# Minibinder design against a DUF2325 domain-containing protein from Sporomusaceae

Target sequence: MSIMIVGGDSLGAINKELLSLGAEEILHVDGRKSGKNARLCIPERIALVLVFTDYVNHNTAKLVKRLSKLNGVSYLFAKRSWTSLEGHGVRRYFPVAAPESKGGSL

Starting binder: GIKEFINLMQDAIAEMLDEIKGNKSPEVKRAFNEFLDVLMAHYREFLKLKKIKDKKERDKALDKLSKSFRKAMKKEIKKAKKLMKKLANQ

The two are predicted to dock like this:
Amino acid sequence: MSIMIVGGDSLGAINKELLSLGAEEILHVDGRKSGKNARLCIPERIALVLVFTDYVNHNTAKLVKRLSKLNGVSYLFAKRSWTSLEGHGVRRYFPVAAPESKGGSL
Amino acid sequence: GIKEFINLMQDAIAEMLDEIKGNKSPEVKRAFNEFLDVLMAHYREFLKLKKIKDKKERDKALDKLSKSFRKAMKKEIKKAKKLMKKLANQ
């Protein structure tokens, strides 16, 4: 599953958490920079767009929302923290992560 | 073709964002919304033209769209530059 992240300067632990959920690729785009780093076209392989609202200006957020809607790609707006992503339901976009028989199921 | 249009779109977006630099005045917000309307109209057409199966027909249509997009974005960016100069003179 490929994820596009807009904003956040540095992802910190969020990168690890997304990979643990089943993300295979994370395309990180800086939501505040201009020039070629403003890669706001959404590749067809992207299944989820995450926008860190505390790291993007309003214009960039509006653009990403419109692009996501036109491409039919799921998008999620949250603060840059794992707690905020969980609170906005990020886990729902990944297949159910059943333990692979390591510790048993509940 | 497809790659040319995507590059043009990314360039136009980058240039517009650089021009307005997060200015929050109502005039700049309105200008950005107008830019978005024009950009989304062309991007919507691009998504339709991508689906054309015949390569020659698709490339011809995309070249026409790219020319229209370049002209439209040049106009929108010129409007933003004028607005930013006007605001800077205050």

All structures and binding effects described here were predicted by computation, and none was measured.

Step 1. M9W and Y43W were made in the starting binder. Met9, in helix 1, had rested on target Cys41, while Tyr43, in helix 2, had lain against target Leu67, Leu70 and Asn71 and hydrogen-bonded to Asn71. In the prediction, the mutant looked like a large step backward, and it was dropped. It could not be placed reliably on the target, perhaps because one or both tryptophans were too bulky.

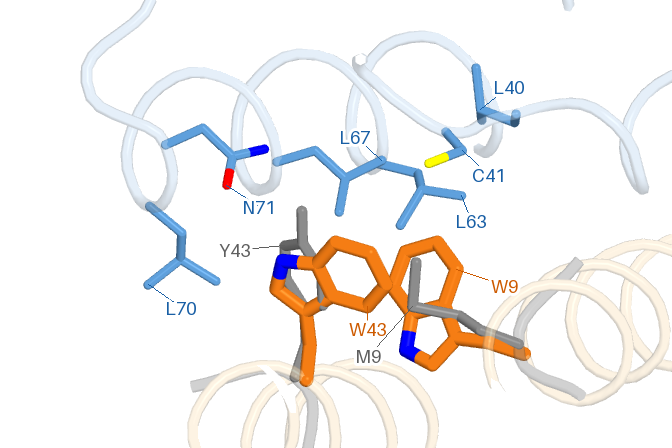
Y43W and M9W, with old side chains in gray, new ones in orange and target residues, including Cys41, Leu67, Leu70 and Asn71, in blue. Throughout, dashed lines are the polar contacts of just the one model drawn; only those that persist from model to model count as bonds in the text.

Step 2. The substitutions were A14D and A61E. Binder Ala14 had sat against target Gly35, and Ala61, in helix 3, had made no lasting contact. Introducing them was predicted to lower binding sharply, so the parent stayed. No dependable complex emerged. A close alanine-glycine contact leaves little room for a carboxylate, which makes Asp14 the likelier cause, though it was not tested alone.

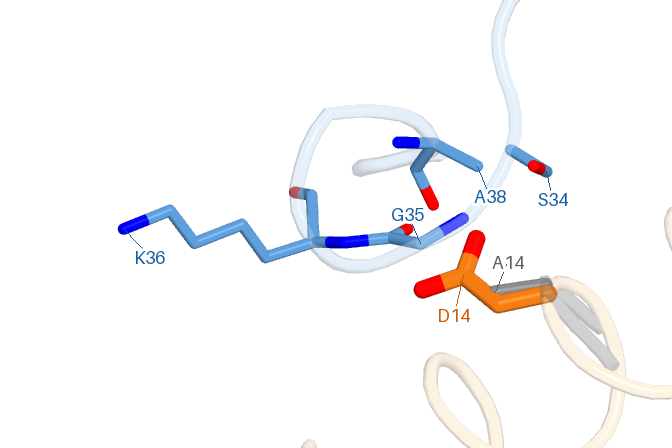
A14D overlaid on the parent's pose, near target Ser34, Gly35 and Ala38.

Step 3. L39W and M40W changed neighbors in binder helix 2. Leu39 had only grazed target Leu63, whereas Met40 had lain across target Arg66, Leu67 and Leu70. The variant was expected to bind much more weakly than the parent and was set aside. Its position on the target was uncertain. Rigid rings may fit poorly where a flexible methionine had followed the surface.

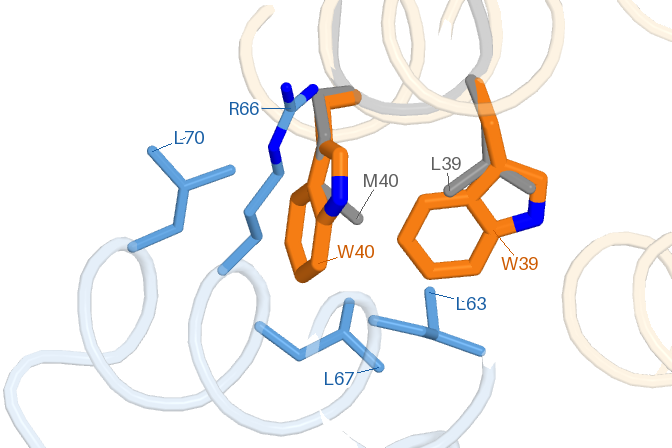
M40W and L39W overlaid on the parent's pose, with target Leu63, Arg66, Leu67 and Leu70.

Step 4. L36S was paired with Y43L. Binder Leu36 had nestled against target Lys62, Leu63 and Arg66, and Tyr43 against Leu67, Leu70 and Asn71. Modeling suggested that the pair greatly loosened binding, and it was not kept. No credible binding mode remained. Both substitutions shrank side chains facing the target helix, probably removing needed nonpolar surface.

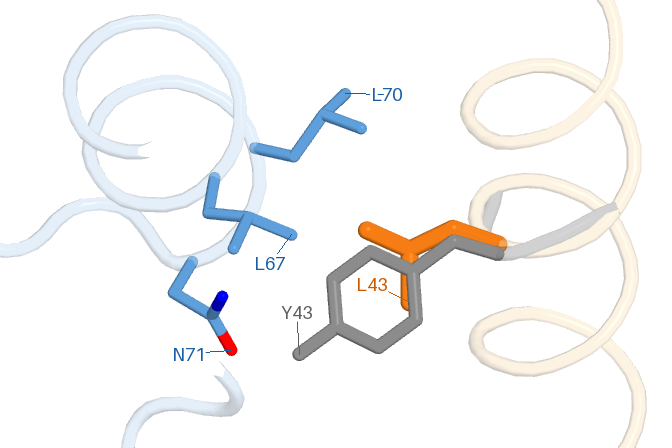
Y43L overlaid on the parent's pose, facing target Leu67, Leu70 and Asn71.

Step 5. Q10N and F32Y came next. Binder Gln10 had touched Cys41 in a target loop, and Phe32, in helix 2, had leaned on target Asn59. Predicted affinity turned out higher, and this variant became the parent. Asn10 only brushed target Arg39, Leu40 and Cys41. Tyr32 kept the contact with Asn59 and added a hydrogen bond to its backbone. The added hydroxyl plausibly helped, although the two substitutions were not separated.

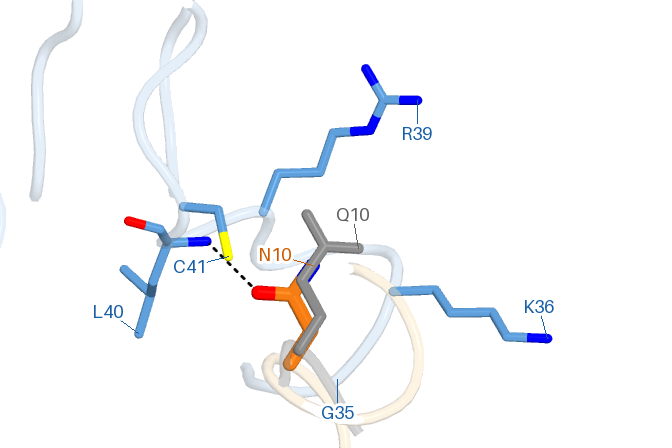
Q10N beside target Arg39, Leu40 and Cys41.

Step 6. K29Q replaced a lysine in binder helix 2 that had no persistent target contact. The modeled mutant looked like an improvement and was carried forward. Gln29 hydrogen-bonded to target His58 and Asn59, and binder Lys24 came to rest on His58. An amide can both donate and accept hydrogen bonds, which likely suited this polar patch. Removing a positive charge near target Lys62 may also have helped.

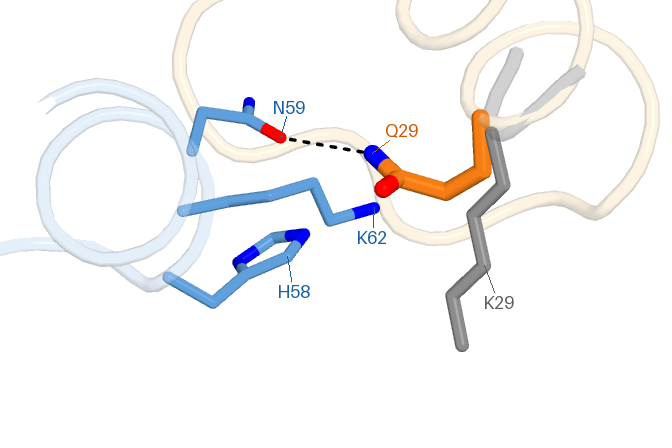
K29Q with target His58, Asn59 and Lys62.

Step 7. K24D was combined with R44A. Lys24, in a binder loop, had touched target His58, and Arg44, in helix 2, had touched target Leu70. Introducing the pair was predicted to raise binding, and both were retained. Asp24 and Ala44 kept the same partners, while binder Asn10 gained a hydrogen bond to the backbone of target Cys41. The local contacts explain little, but shedding positive charge may have suited a target face rich in lysine and arginine.

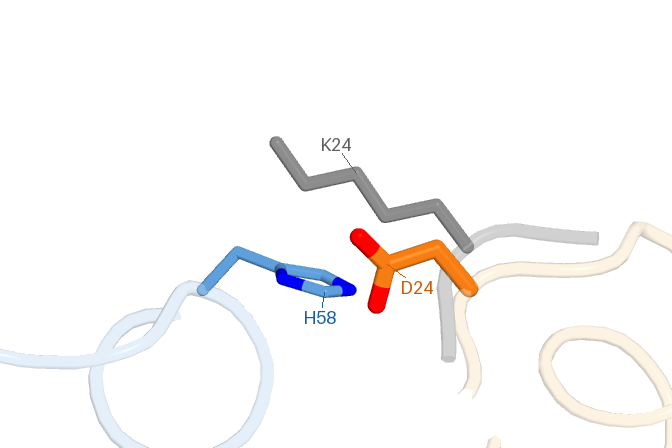
K24D next to target His58.

Step 8. The binder received Q29S and N33Y. In the parent, Gln29 had hydrogen-bonded to target His58, Asn59 and Lys62, and Asn33 to Lys62. The variant was expected to bind more weakly and was discarded. Ser29 held no stable contact. Tyr33 lay against Lys62, which lost touch with binder Tyr32 and Leu36. A new backbone hydrogen bond from binder Asn23 to target Asn59 apparently did not make up for the lost polar network.

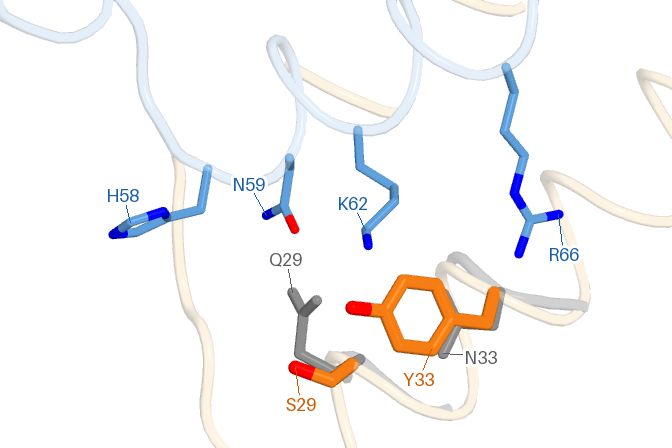
N33Y and Q29S with target His58, Asn59, Lys62 and Arg66.

Step 9. Y32L and D37Q were made together. Binder Tyr32 had contacted target Asn59 and Lys62 and hydrogen-bonded to the Asn59 backbone, and Asp37 had formed a salt bridge with target Arg66. The modeled complex suggested far looser binding, so the parent stood. The binder sat differently, with Leu32 on target Leu67 and Gln37 hydrogen-bonded to target Arg39 and, backbone to backbone, to Leu40. The lost polar interactions had probably helped align the helices.

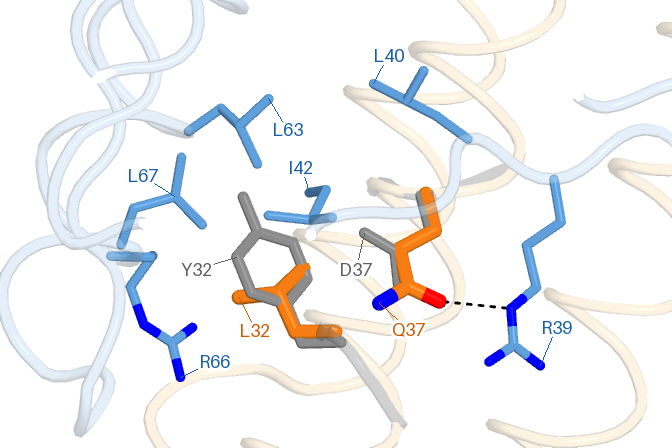
Y32L and D37Q with the parent overlaid on the new pose, near target Arg39, Leu40, Arg66 and Leu67.

Step 10. L36R and Y43S altered binder Leu36, which had contacted target Lys62, Leu63 and Arg66, and Tyr43, which had covered target Leu67, Leu70 and Asn71. Computed affinity came out far lower, and the pair was rejected. The model found no trustworthy placement. Arg36 would put a positive charge between two basic target residues, and Ser43 would uncover the leucines. Either could have been responsible.

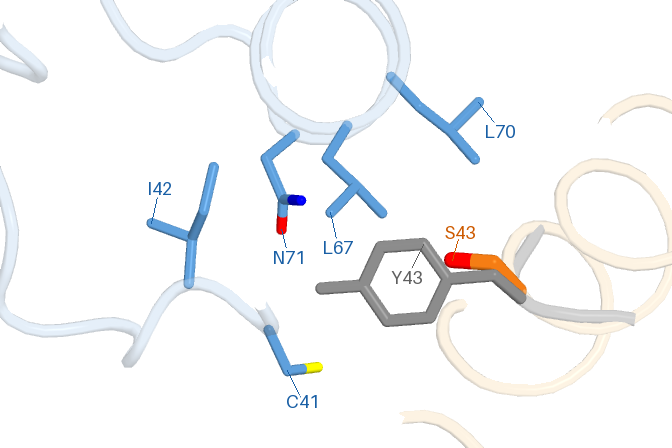
Y43S overlaid on the parent's pose, opposite target Leu67, Leu70 and Asn71.

Step 11. K21N accompanied Y32L. Lys21, in the binder loop, had skimmed target Ser34, and Tyr32 had engaged target Asn59 and Lys62. The mutant looked like a step backward in the prediction and was not adopted. Leu32 touched Asn59 without hydrogen-bonding to it. Binder Ile20, Asn21 and Asn23 engaged Asn59, and Asp18 hydrogen-bonded to Ser34. However, binder Gln29 lost its bond to target His58, and Ala44 left target Leu70. The new contacts seemed a poor substitute for the tyrosine's.

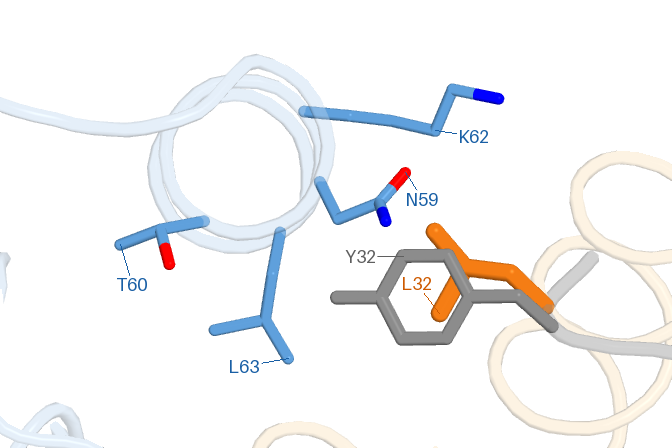
Y32L beside target Asn59, Lys62 and Leu63.

Step 12. Q29K and Y32F restored two starting residues. Binder Gln29 had hydrogen-bonded to target His58, Asn59 and Lys62, and Tyr32 to the Asn59 backbone. Introducing the pair was predicted to lower binding substantially, and the parent was kept. Lys29 made only glancing contact with His58, while Phe32 still rested on Asn59. Those hydrogen bonds were all gone, suggesting that packing alone was insufficient here.

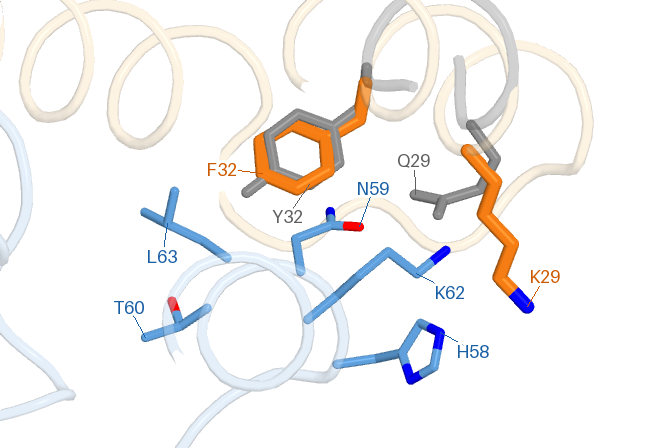
Y32F and Q29K with target His58, Asn59 and Lys62.

Step 13. Y43M and L47D lay further along binder helix 2. Tyr43 had covered target Leu67 and Leu70 and hydrogen-bonded to Asn71, and Leu47 had touched Leu70. The variant was expected to bind much more weakly and went no further. Met43 kept the leucine contacts but lost Asn71, and Asp47 merely grazed Leu70 and Asn71. Binder Ala44 also left Leu70, though Ile20 settled on target Asn59. A carboxylate beside the leucines and the missing ring were both plausible costs.

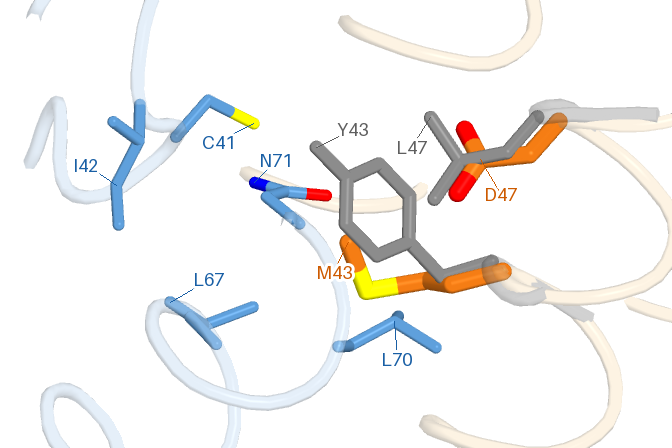
Y43M and L47D facing target Leu67, Leu70 and Asn71.

Step 14. L17A and Q29A shortened two binder side chains. Leu17, in helix 1, had rested on target Asn59, and Gln29 had hydrogen-bonded to target His58, Asn59 and Lys62. Modeling suggested looser binding, so neither was retained. Ala17 had no lasting contact, and Ala29 scarcely reached Lys62. Methyl groups were presumably too short to replace the lost packing and could not supply the hydrogen bonds.

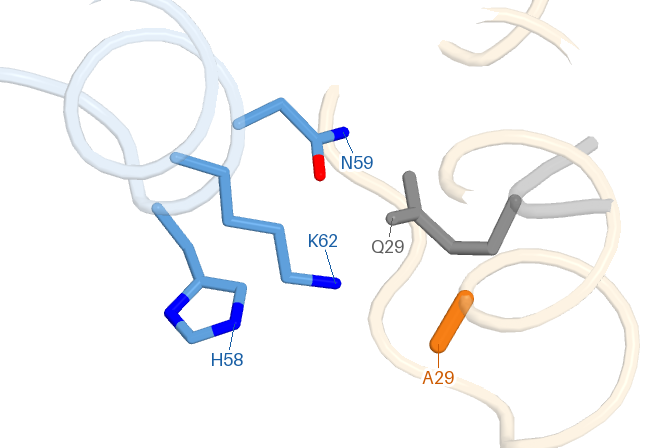
Q29A near target His58, Asn59 and Lys62.

Step 15. I20R was paired with D37S. Binder Ile20 had lightly touched target Asn59, and Asp37 had been salt-bridged to target Arg66. Predicted affinity turned out much lower, leaving the parent in place. The variant had no well-defined position on the target. Both substitutions made the binder more positive opposite a basic surface, and serine could not maintain the salt bridge, but their separate effects were unknown.

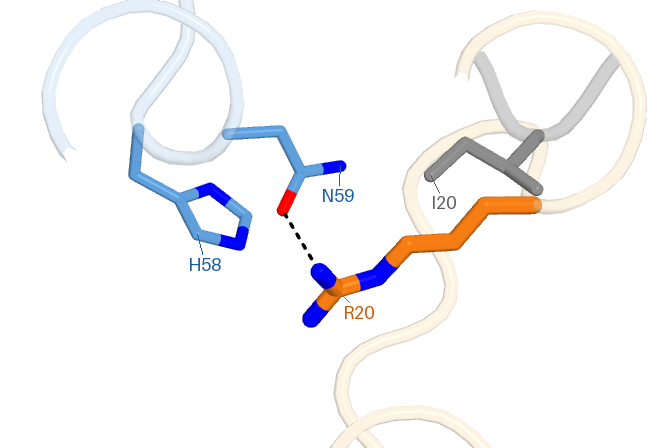
I20R near target His58 and Asn59.

Step 16. M9R replaced the binder methionine that had rested on target Cys41. The modeled mutant looked like a step backward, and the parent was unchanged. Arg9 hydrogen-bonded to the backbone of target Leu40, and binder Asn10 and Ile13 met target Ala38. Meanwhile, Asn10 lost its bond to Cys41, and binder Leu17 and Met40 left target Asn59 and Leu70, respectively. Those losses apparently outweighed the gains.

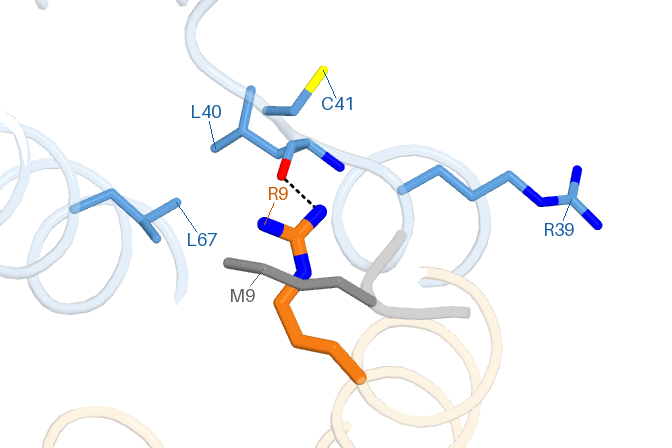
M9R beside target Arg39, Leu40 and Cys41.

Step 17. M9R was combined with N33D. Binder Met9 had touched target Cys41, and Asn33 had hydrogen-bonded to target Lys62. Introducing both was predicted to raise binding, and the variant became the parent. Asp33 lay against Lys62 in a salt bridge, and Arg9 hydrogen-bonded to the backbones of target Ala38 and Leu40. Binder Ile13 and Leu17 reached Ala38, and Ile20 settled on target Asn59. Binder Asn10 and Tyr43 lost their hydrogen bonds, and Leu36 left target Leu63. Comparison with step 16 pointed to Asp33, probably through its charge pairing, though it was never tested without Arg9.

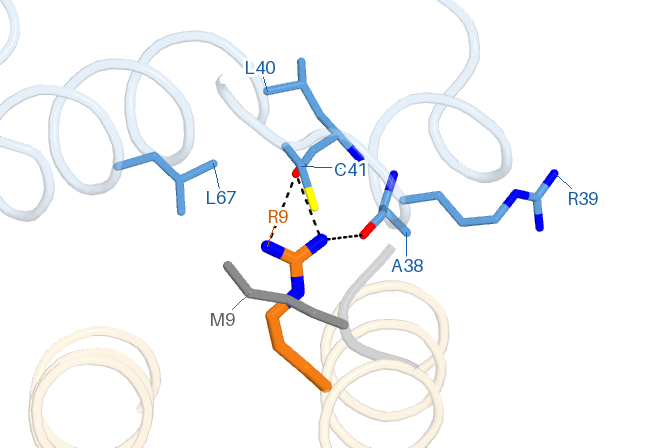
M9R with target Ala38, Arg39, Leu40 and Cys41.

Step 18. Y32H replaced the binder tyrosine that had lain against target Asn59 and Lys62 and hydrogen-bonded to the Asn59 backbone. The variant was expected to bind far more weakly and was dropped. His32 still touched both residues and hydrogen-bonded to Asn59, but no longer to its backbone. Binder Leu17 lost target Ser34 and Ala38, and Met40 lost target Leu70. Tyrosine's longer reach to the backbone may have kept both binder helices seated.

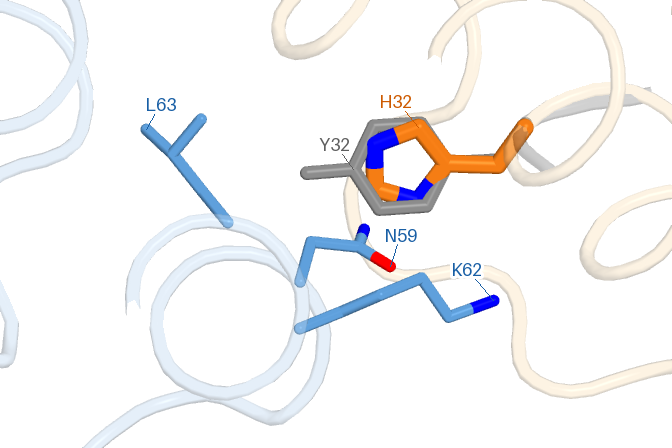
Y32H with target Asn59, Lys62 and Leu63.

The best design came from step 17 and carried M9R, Q10N, K24D, K29Q, F32Y, N33D and R44A. Its modeled interface was well defined, and it was predicted to bind far better than the starting binder.

Final binder: GIKEFINLRNDAIAEMLDEIKGNDSPEVQRAYDEFLDVLMAHYAEFLKLKKIKDKKERDKALDKLSKSFRKAMKKEIKKAKKLMKKLANQ

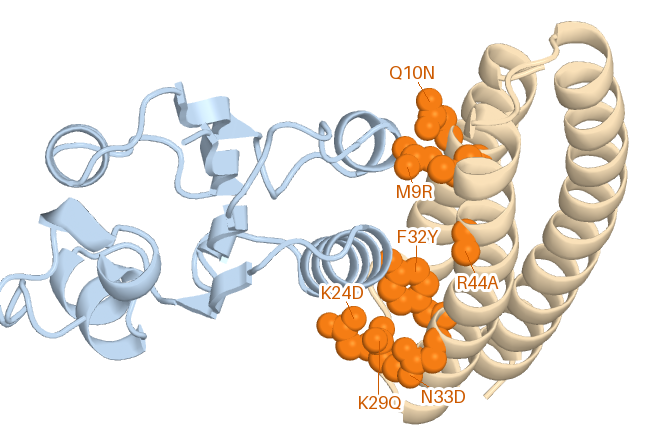
The final complex, with the target in pale blue, the binder in pale orange and side chains that differ from the start as orange spheres.

The predictions favored a binder whose helix 2 matched the target helix running from His58 to Asn71. At its polar end, they favored binder Gln29 to hydrogen-bond with target His58, Asn59 and Lys62, and Tyr32 to reach the Asn59 backbone. These positions had the most direct support, from single substitutions. Acidic binder residues at 33 and 37 paired with target Lys62 and Arg66. Binder Leu36 lay against those same side chains, and Met40, Tyr43 and Leu47 covered the nonpolar patch at target Leu67 and Leu70.

On binder helix 1, the favored design kept Ala14 small and used nonpolar Ile13, Leu17 and Ile20 against target Ser34, Ala38, Asn59 and Leu63. Binder Arg9 reached the backbone of target Ala38 and Leu40, but was favored only alongside Asp33.

The predictions argued against shortening binder residue 29, replacing Tyr32, neutralizing Asp37, or adding positive charge opposite the target's basic helix. They also disfavored tryptophans at the packed positions tried, and small or charged residues in the hydrophobic stretch of helix 2. Most of these cautions came from paired substitutions, so they apply more firmly to the combinations than to any one residue.